Side-chain replacements in a minibinder against a Yersinia GNAT family acetyltransferase

Target acetyltransferase, possibly one domain of the full protein: MMILRELTASELHAYKHFFVGEYAEDLATNYGYTQDKALSLAQLSFEQALPDGINTAENKIYCIENDHQRVGYLWYSVNDGGTCAFIKDFCVLPEFQQLGYGKRSLQILEQILVRQGIFEIKLRVAADNPRAKKLYEQLAFVITGYNMAKTLKSE

Starting minibinder, 63 residues: GYAVARERVREVVERARARGELDGLLAGELYDIARDNGLTLAEFGQILREVMTKEEIAELFRR

Structure prediction before any mutation:
């Protein structure tokens, strides 16, 4: 049985290390940042988002579990109006990918959010992650725009 | 320094806010200002909290 279990305080340090590594790689790949800059920004993102750790208001971090086995993580925040959730991190661990766990976990999250009166979900998907983009489109997410960048070269 | 970096970051943020262009502002652009002024990551984080609202900071890192 799949559930979204709240991350515990004792698990937060390991999760932070995991999140920062993944997000830094995303930033380096998609924005062309140096590794040092990407790590700094990813670390700062986490610290600014969770000043009170797992007790930070308007944030929920779940461990995705299937049959008591952790298969991934799901972190969202809710806007000030309580009407929209933003998925800050969603991953299925590599050894559990392509088993339908991503779709099932997001469907469970949707039920949780609707019960809380939240009817809008937003996210950013990395340009080099077409598998996640396809999953989100299968769940009826639509693209609302693109953020684009170009580094200019001197001669 | 800190005071120079804070003033420069504030100027960039306020200009973007006044023009309705905050959604095009990148954390990496502001980071470069802090790094070029020799600031630590903690000092940069403090500047962001001084010149941006909590929601603006959250939006900055969503991009």
């Amino acid at each position: 049985m799949m559930i979204l279990r709240e991350l515990t305080a004792s698990e937060l340090h390991a999760y932070k290390h995991f999140f920062v590594g993944e997000y830094a790689e995303d930033l380096a790949t998609n924005y062309g940042y140096t590794q040092d800059k990407a790590l700094s920004l990813a670390q700062l993102s986490f610290e600014q988002a969770l000043p009170d750790g797992i007790n930070t208001a308007e944030n929920k971090i779940y461990c995705i579990e299937n049959d008591h086995q952790r298969v991934g993580y799901l972190w969202y925040s809710v806007n000030d109006g309580g009407t929209c959730a933003f998925i800050k991190d969603f991953c299925v661990l590599p050894e559990f990918q392509q088993l339908g766990y991503g779709k099932r976990s997001l469907q469970i999250l949707e039920q949780i959010l609707v019960r809380q009166g939240i009817f809008e979900i937003k996210l950013r998907v990395a340009a080099d992650n077409p598998r996640a983009k396809k999953l989100y489109e299968q769940l009826a997410f639509v693209i609302t725009g693109y953020n684009m960048a170009k580094t200019l070269k001197s001669e | 320094g800190y005071a120079v970096a804070r003033e420069r970051v504030r100027e960039v943020v306020e200009r973007a806010r006044a023009r309705g262009e905050l959604d095009g502002l990148l954390a990496g652009e502001l980071y470069d200002i802090a790094r070029d002024n020799g600031l630590t990551l903690a000092e940069f984080g403090q500047i962001l909290r001084e010149v941006m609202t909590k929601e603006e900071i959250a939006e900055l890192f969503r991009r």

The site on the target combines a helical surface, including Y23, L27, Y31, K37, L44 and Q48, with charged residues such as D26, K88, D89 and R124. The binder meets it with helices 2, 3 and 4 and its C-terminal tail. All structures and outcomes here reflect a computed view of the interface, and none is a laboratory measurement. Each design is compared with the reference, meaning the best design so far.

The first design makes the replacement L41Q in binder helix 3, where the leucine lies against target S40, Q43 and L44. The predicted effect is negative, and leucine stays. Glutamine still meets S40 and L44 and adds a hydrogen bond to target E47, but loses Q43. The polar contact probably fails to repay the loss of nonpolar packing.

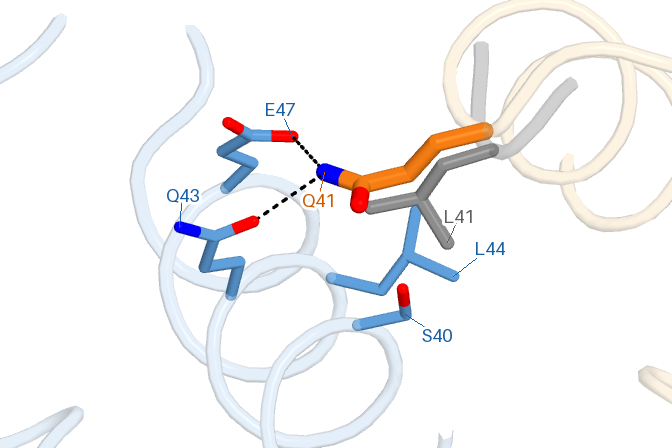
L41Q is shown with target S40, Q43, L44 and E47, with the old side chain in gray, the new one in orange and target residues in blue. Dashes in these pictures mark polar contacts in a single prediction; the text counts only contacts that most of the models share.

G24I replaces a helix 2 glycine that has no consistent contact with the target. The prediction is essentially unchanged, and so the reference stands. Isoleucine finds no lasting partner either.

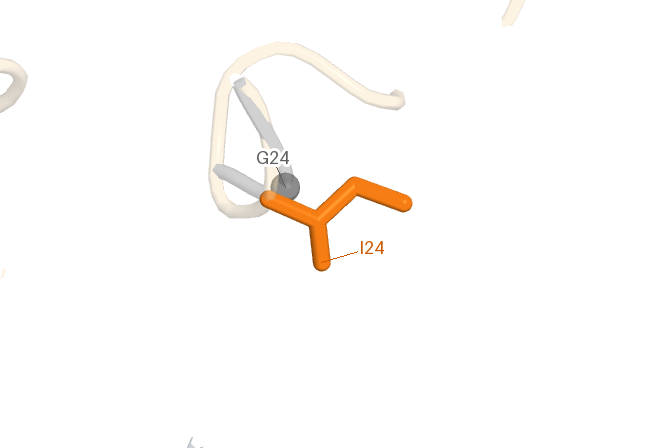
G24I is shown with no target residue near enough to be drawn.

Also in helix 2, Y31L replaces a binder tyrosine that rests on target K37, S40 and L41. This design comes out behind in the prediction and is dropped. Leucine reaches only target L41, although binder R35 gains a salt bridge to target D36 and a hydrogen bond to S40. The broad aromatic ring appears to be worth more than those polar gains.

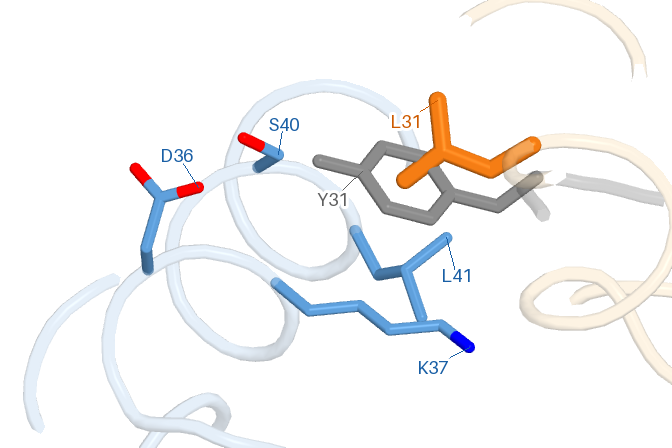
Y31L is shown with target D36, K37, S40 and L41.

F61L alters helix 4, where the phenylalanine contacts target L44 and S45 and makes a backbone hydrogen bond to Y23. The replacement is predicted to be advantageous and enters the reference. Leucine keeps those contacts, adding packing against target Q48 and a backbone hydrogen bond to S45. Elsewhere, binder G24 and R62 gain backbone hydrogen bonds to target Y33 and Y23, respectively, and binder L25 meets target Y31. The smaller side chain may let the whole binder settle closer.

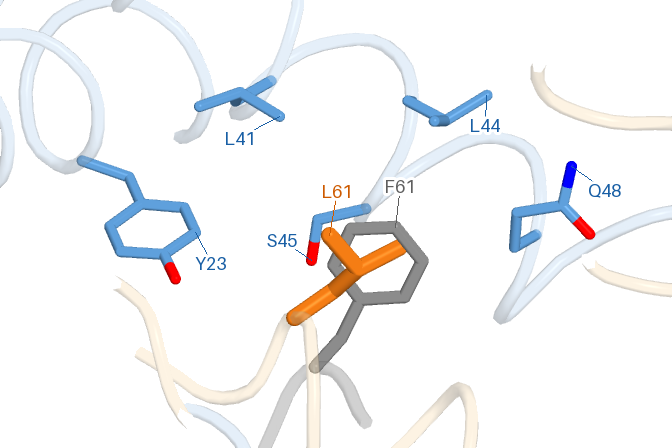
F61L is shown with target Y23, L41, L44, S45 and Q48.

In the same helix, A58D replaces an alanine that only grazes target K88. It is expected to enhance affinity, and the reference becomes F61L/A58D. Aspartate forms a salt bridge with K88, and this pairing of opposite charges is the likely source of the gain.

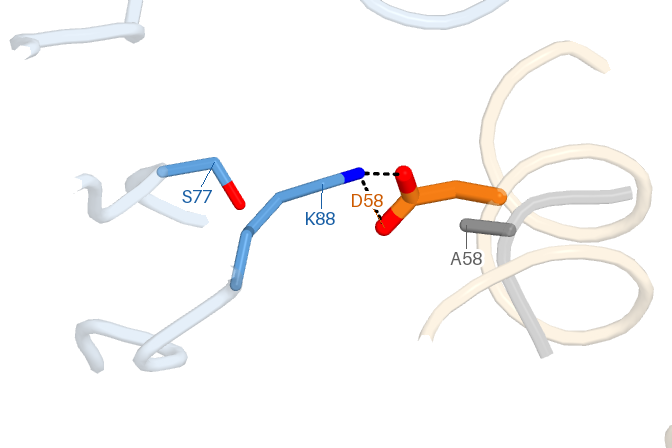
A58D is shown with target S77 and K88.

R8K exchanges basic residues in helix 1, where the arginine has no stable target contact. The design scores about level with the reference and is not adopted. Lysine preserves the charge and likewise stays out of the interface.

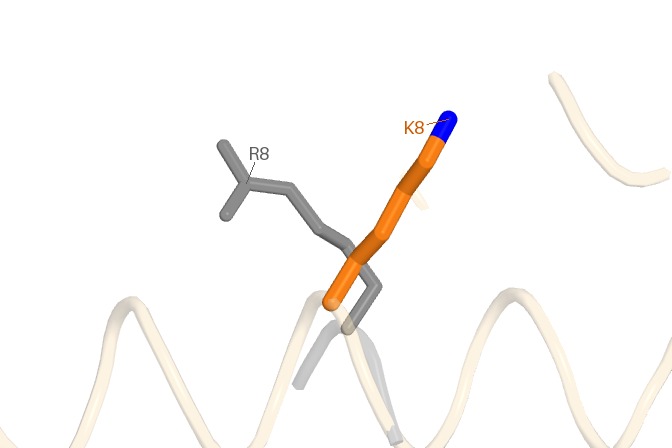
R8K is shown without target residues, none being close enough to draw.

R63V changes the binder's last residue, which in the current reference lies against target E22 and Y23 and forms salt bridges with D26 and D89. The replacement is predicted to be severely damaging, so arginine remains. Valine contacts Y23 and makes backbone hydrogen bonds to target Y23 and R124, but the salt bridges disappear. Leaving these acidic residues without a long, positive partner probably explains much of the loss.

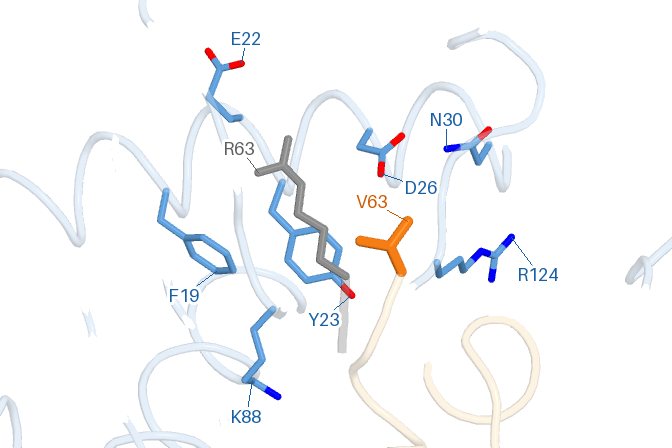
R63V is shown with target F19, E22, Y23, D26 and R124.

L25M replaces the helix 2 leucine that leans on target Y31. The predicted effect is neutral, and leucine is retained. Methionine touches the same ring, suggesting that either nonpolar side chain serves.

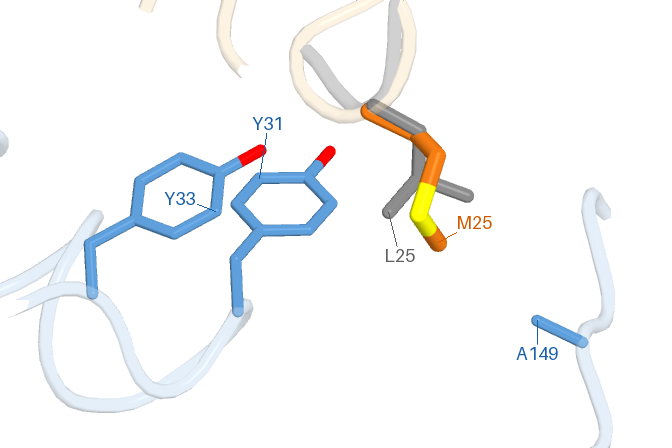
L25M is shown with target Y31, Y33 and A149.

G24I is next made in the F61L/A58D reference, where the glycine has a backbone hydrogen bond to target Y33. The design comes out ahead in the prediction, making F61L/A58D/G24I the reference. Isoleucine keeps that bond and packs against target L27 and Y31. The same replacement is neutral in the starting design, plausibly because position 24 engages the target only after F61L. The value of a side chain can thus depend on replacements far away in the sequence.

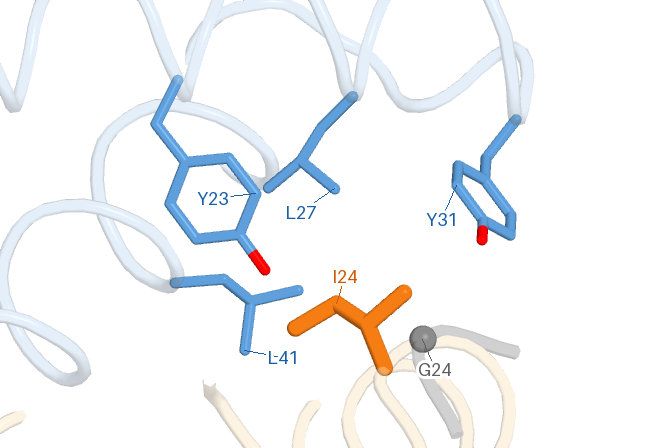
G24I is shown with target Y23, L27, Y31 and L41.

In helix 3, G45Y replaces a glycine in marginal contact with target L44 and Q48. It is predicted to be tolerated, without benefit, and is not carried forward. Tyrosine packs against both residues, while binder I24, D58 and R63 gain contacts with target Y23, Q48 and F19, respectively. However, binder L41 parts from target L44, and binder R49 loses its hydrogen bond to Q48. The gains and losses may cancel.

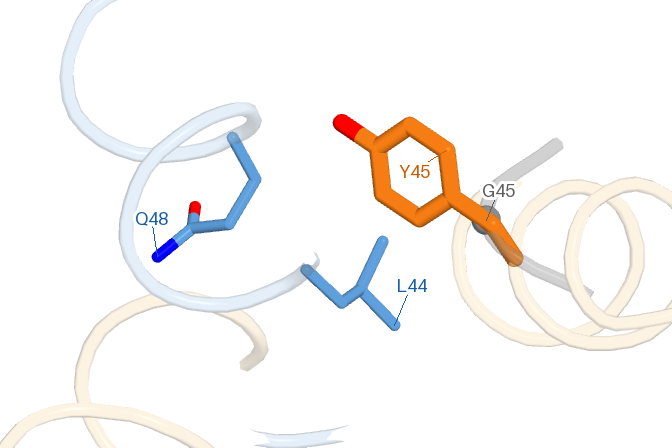
G45Y is shown with target L44 and Q48.

F44Q puts a polar side chain in place of the helix 3 phenylalanine that sits against target L44. The prediction hardly moves, and the reference is kept. Glutamine only brushes that leucine, and binder Y31 loses contact with target L41. Binder L48 now meets target L44, however, which may compensate for the missing ring.

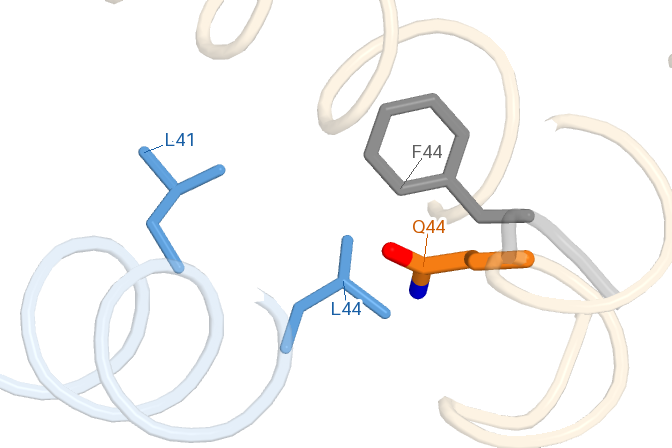
F44Q is shown with target L41 and L44.

I24Y enlarges the binder residue that contacts target L27 and Y31 and has a backbone hydrogen bond to Y33. The design is inferior by the score and is set aside. Tyrosine touches target Y31 and N147 but gives up both L27 and the bond to Y33. Its ring is probably too bulky to sit where isoleucine does.

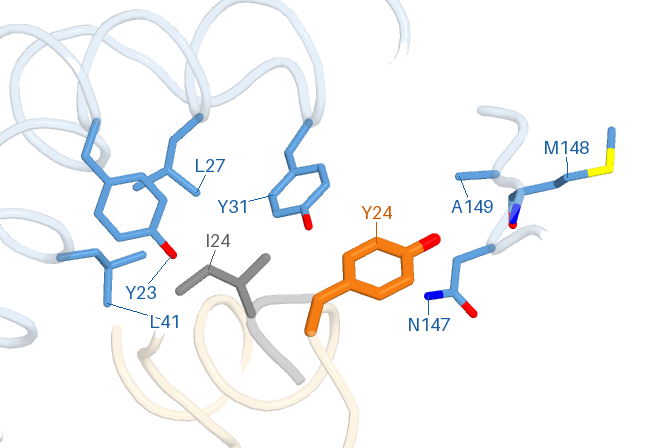
I24Y is shown with target Y23, L27, Y31 and N147.

At the neighboring binder position, L25Y replaces the leucine resting on target Y31. No appreciable change is predicted, and leucine again stays. Tyrosine keeps the same contact, as methionine does, so position 25 seems less sensitive to shape than position 24.

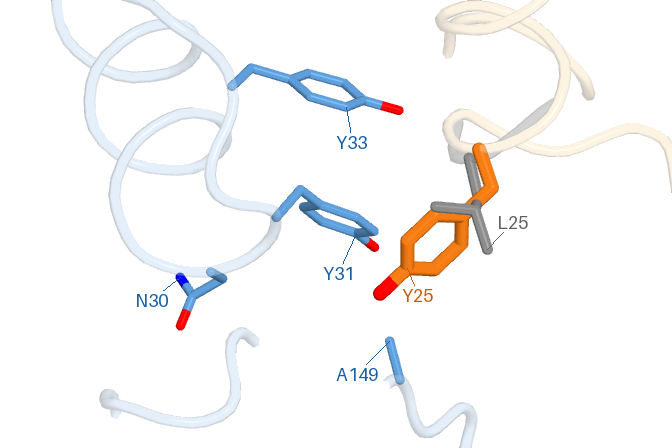
L25Y is shown with target N30, Y31, Y33 and A149.

D58M replaces the helix 4 aspartate that pairs with target K88. It is expected to reduce affinity sharply and is discarded. Methionine scarcely reaches the lysine, and binder R63 loses a backbone hydrogen bond to target R124 that appeared with G24I. Since alanine and methionine both trail aspartate, charge rather than size is probably what counts here.

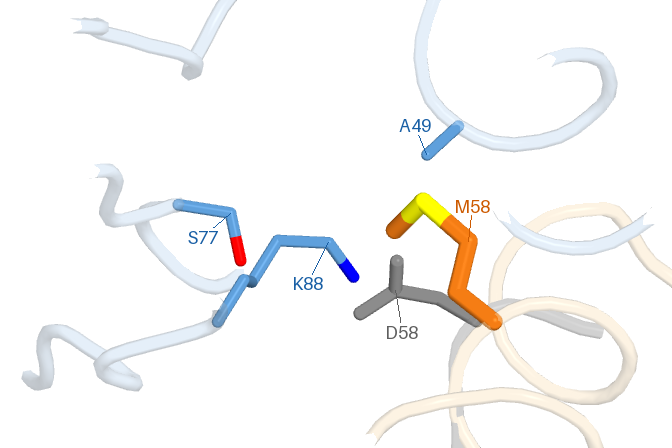
D58M is shown with target A49, S77 and K88.

R63E reverses the charge of the binder's terminal arginine, which contacts target E22 and Y23, pairs with D26 and D89, and has that backbone bond to R124. The predicted effect is negative, and arginine is kept. Glutamate lies against Y23 and makes backbone hydrogen bonds to Y23 and R124, but loses the salt bridges and brings a like charge near D26. Both replacements at this position suggest a need for positive charge, although the contacts do not explain why valine costs more.

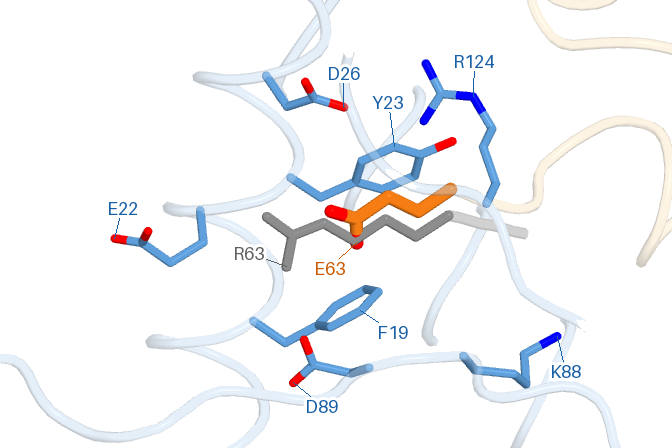
R63E is shown with target E22, Y23, D26, D89 and R124.

I24T introduces a smaller, more polar residue where the binder's isoleucine meets target L27 and Y31 and bonds through the backbone to Y33. The design is about even with the reference by the score and does not displace it. Threonine loses L27 but keeps Y31 and the bond to Y33. A compact, beta-branched side chain may therefore be sufficient.

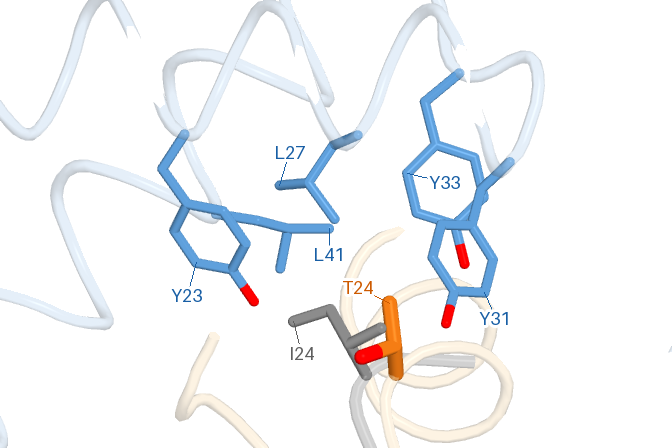
I24T is shown with target Y23, L27, Y31, Y33 and L41.

The best design overall is F61L/A58D/G24I. It comes out far ahead of the starting design in the prediction, and its interface is modelled with confidence.

Final sequence: GYAVARERVREVVERARARGELDILLAGELYDIARDNGLTLAEFGQILREVMTKEEIDELLRR

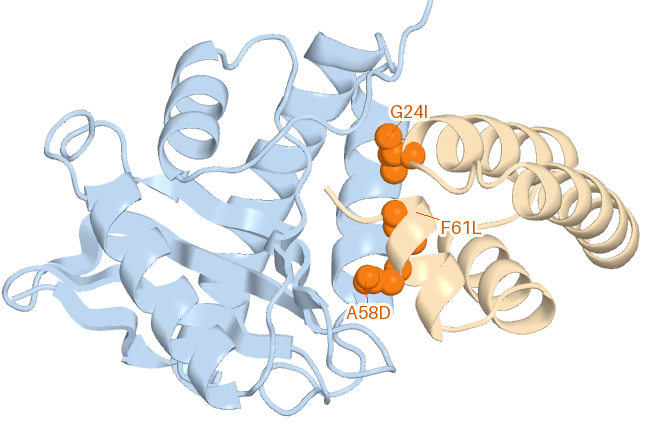
The final complex is shown with the target in pale blue, the binder in pale orange and the side chains that differ from the start as orange spheres.

Against this target, the predictions favor complementary charges near the binder's C terminus: aspartate at 58 for target K88, and arginine at 63 for target D26 and D89. They also favor well-fitted packing, with leucine rather than phenylalanine at 61 against target L44, S45 and Q48. In that setting, binder position 24 does best with isoleucine or threonine against target Y31. Binder Y31 and L41 supply aromatic and aliphatic surface along the target helix from K37 to L44, while binder positions 8, 25, 44 and 45 accept the replacements tried without gain. The changes the predictions disfavor are removal of either key charge, an acid at 63, a bulky ring at 24, and replacement of binder Y31 by leucine or binder L41 by glutamine.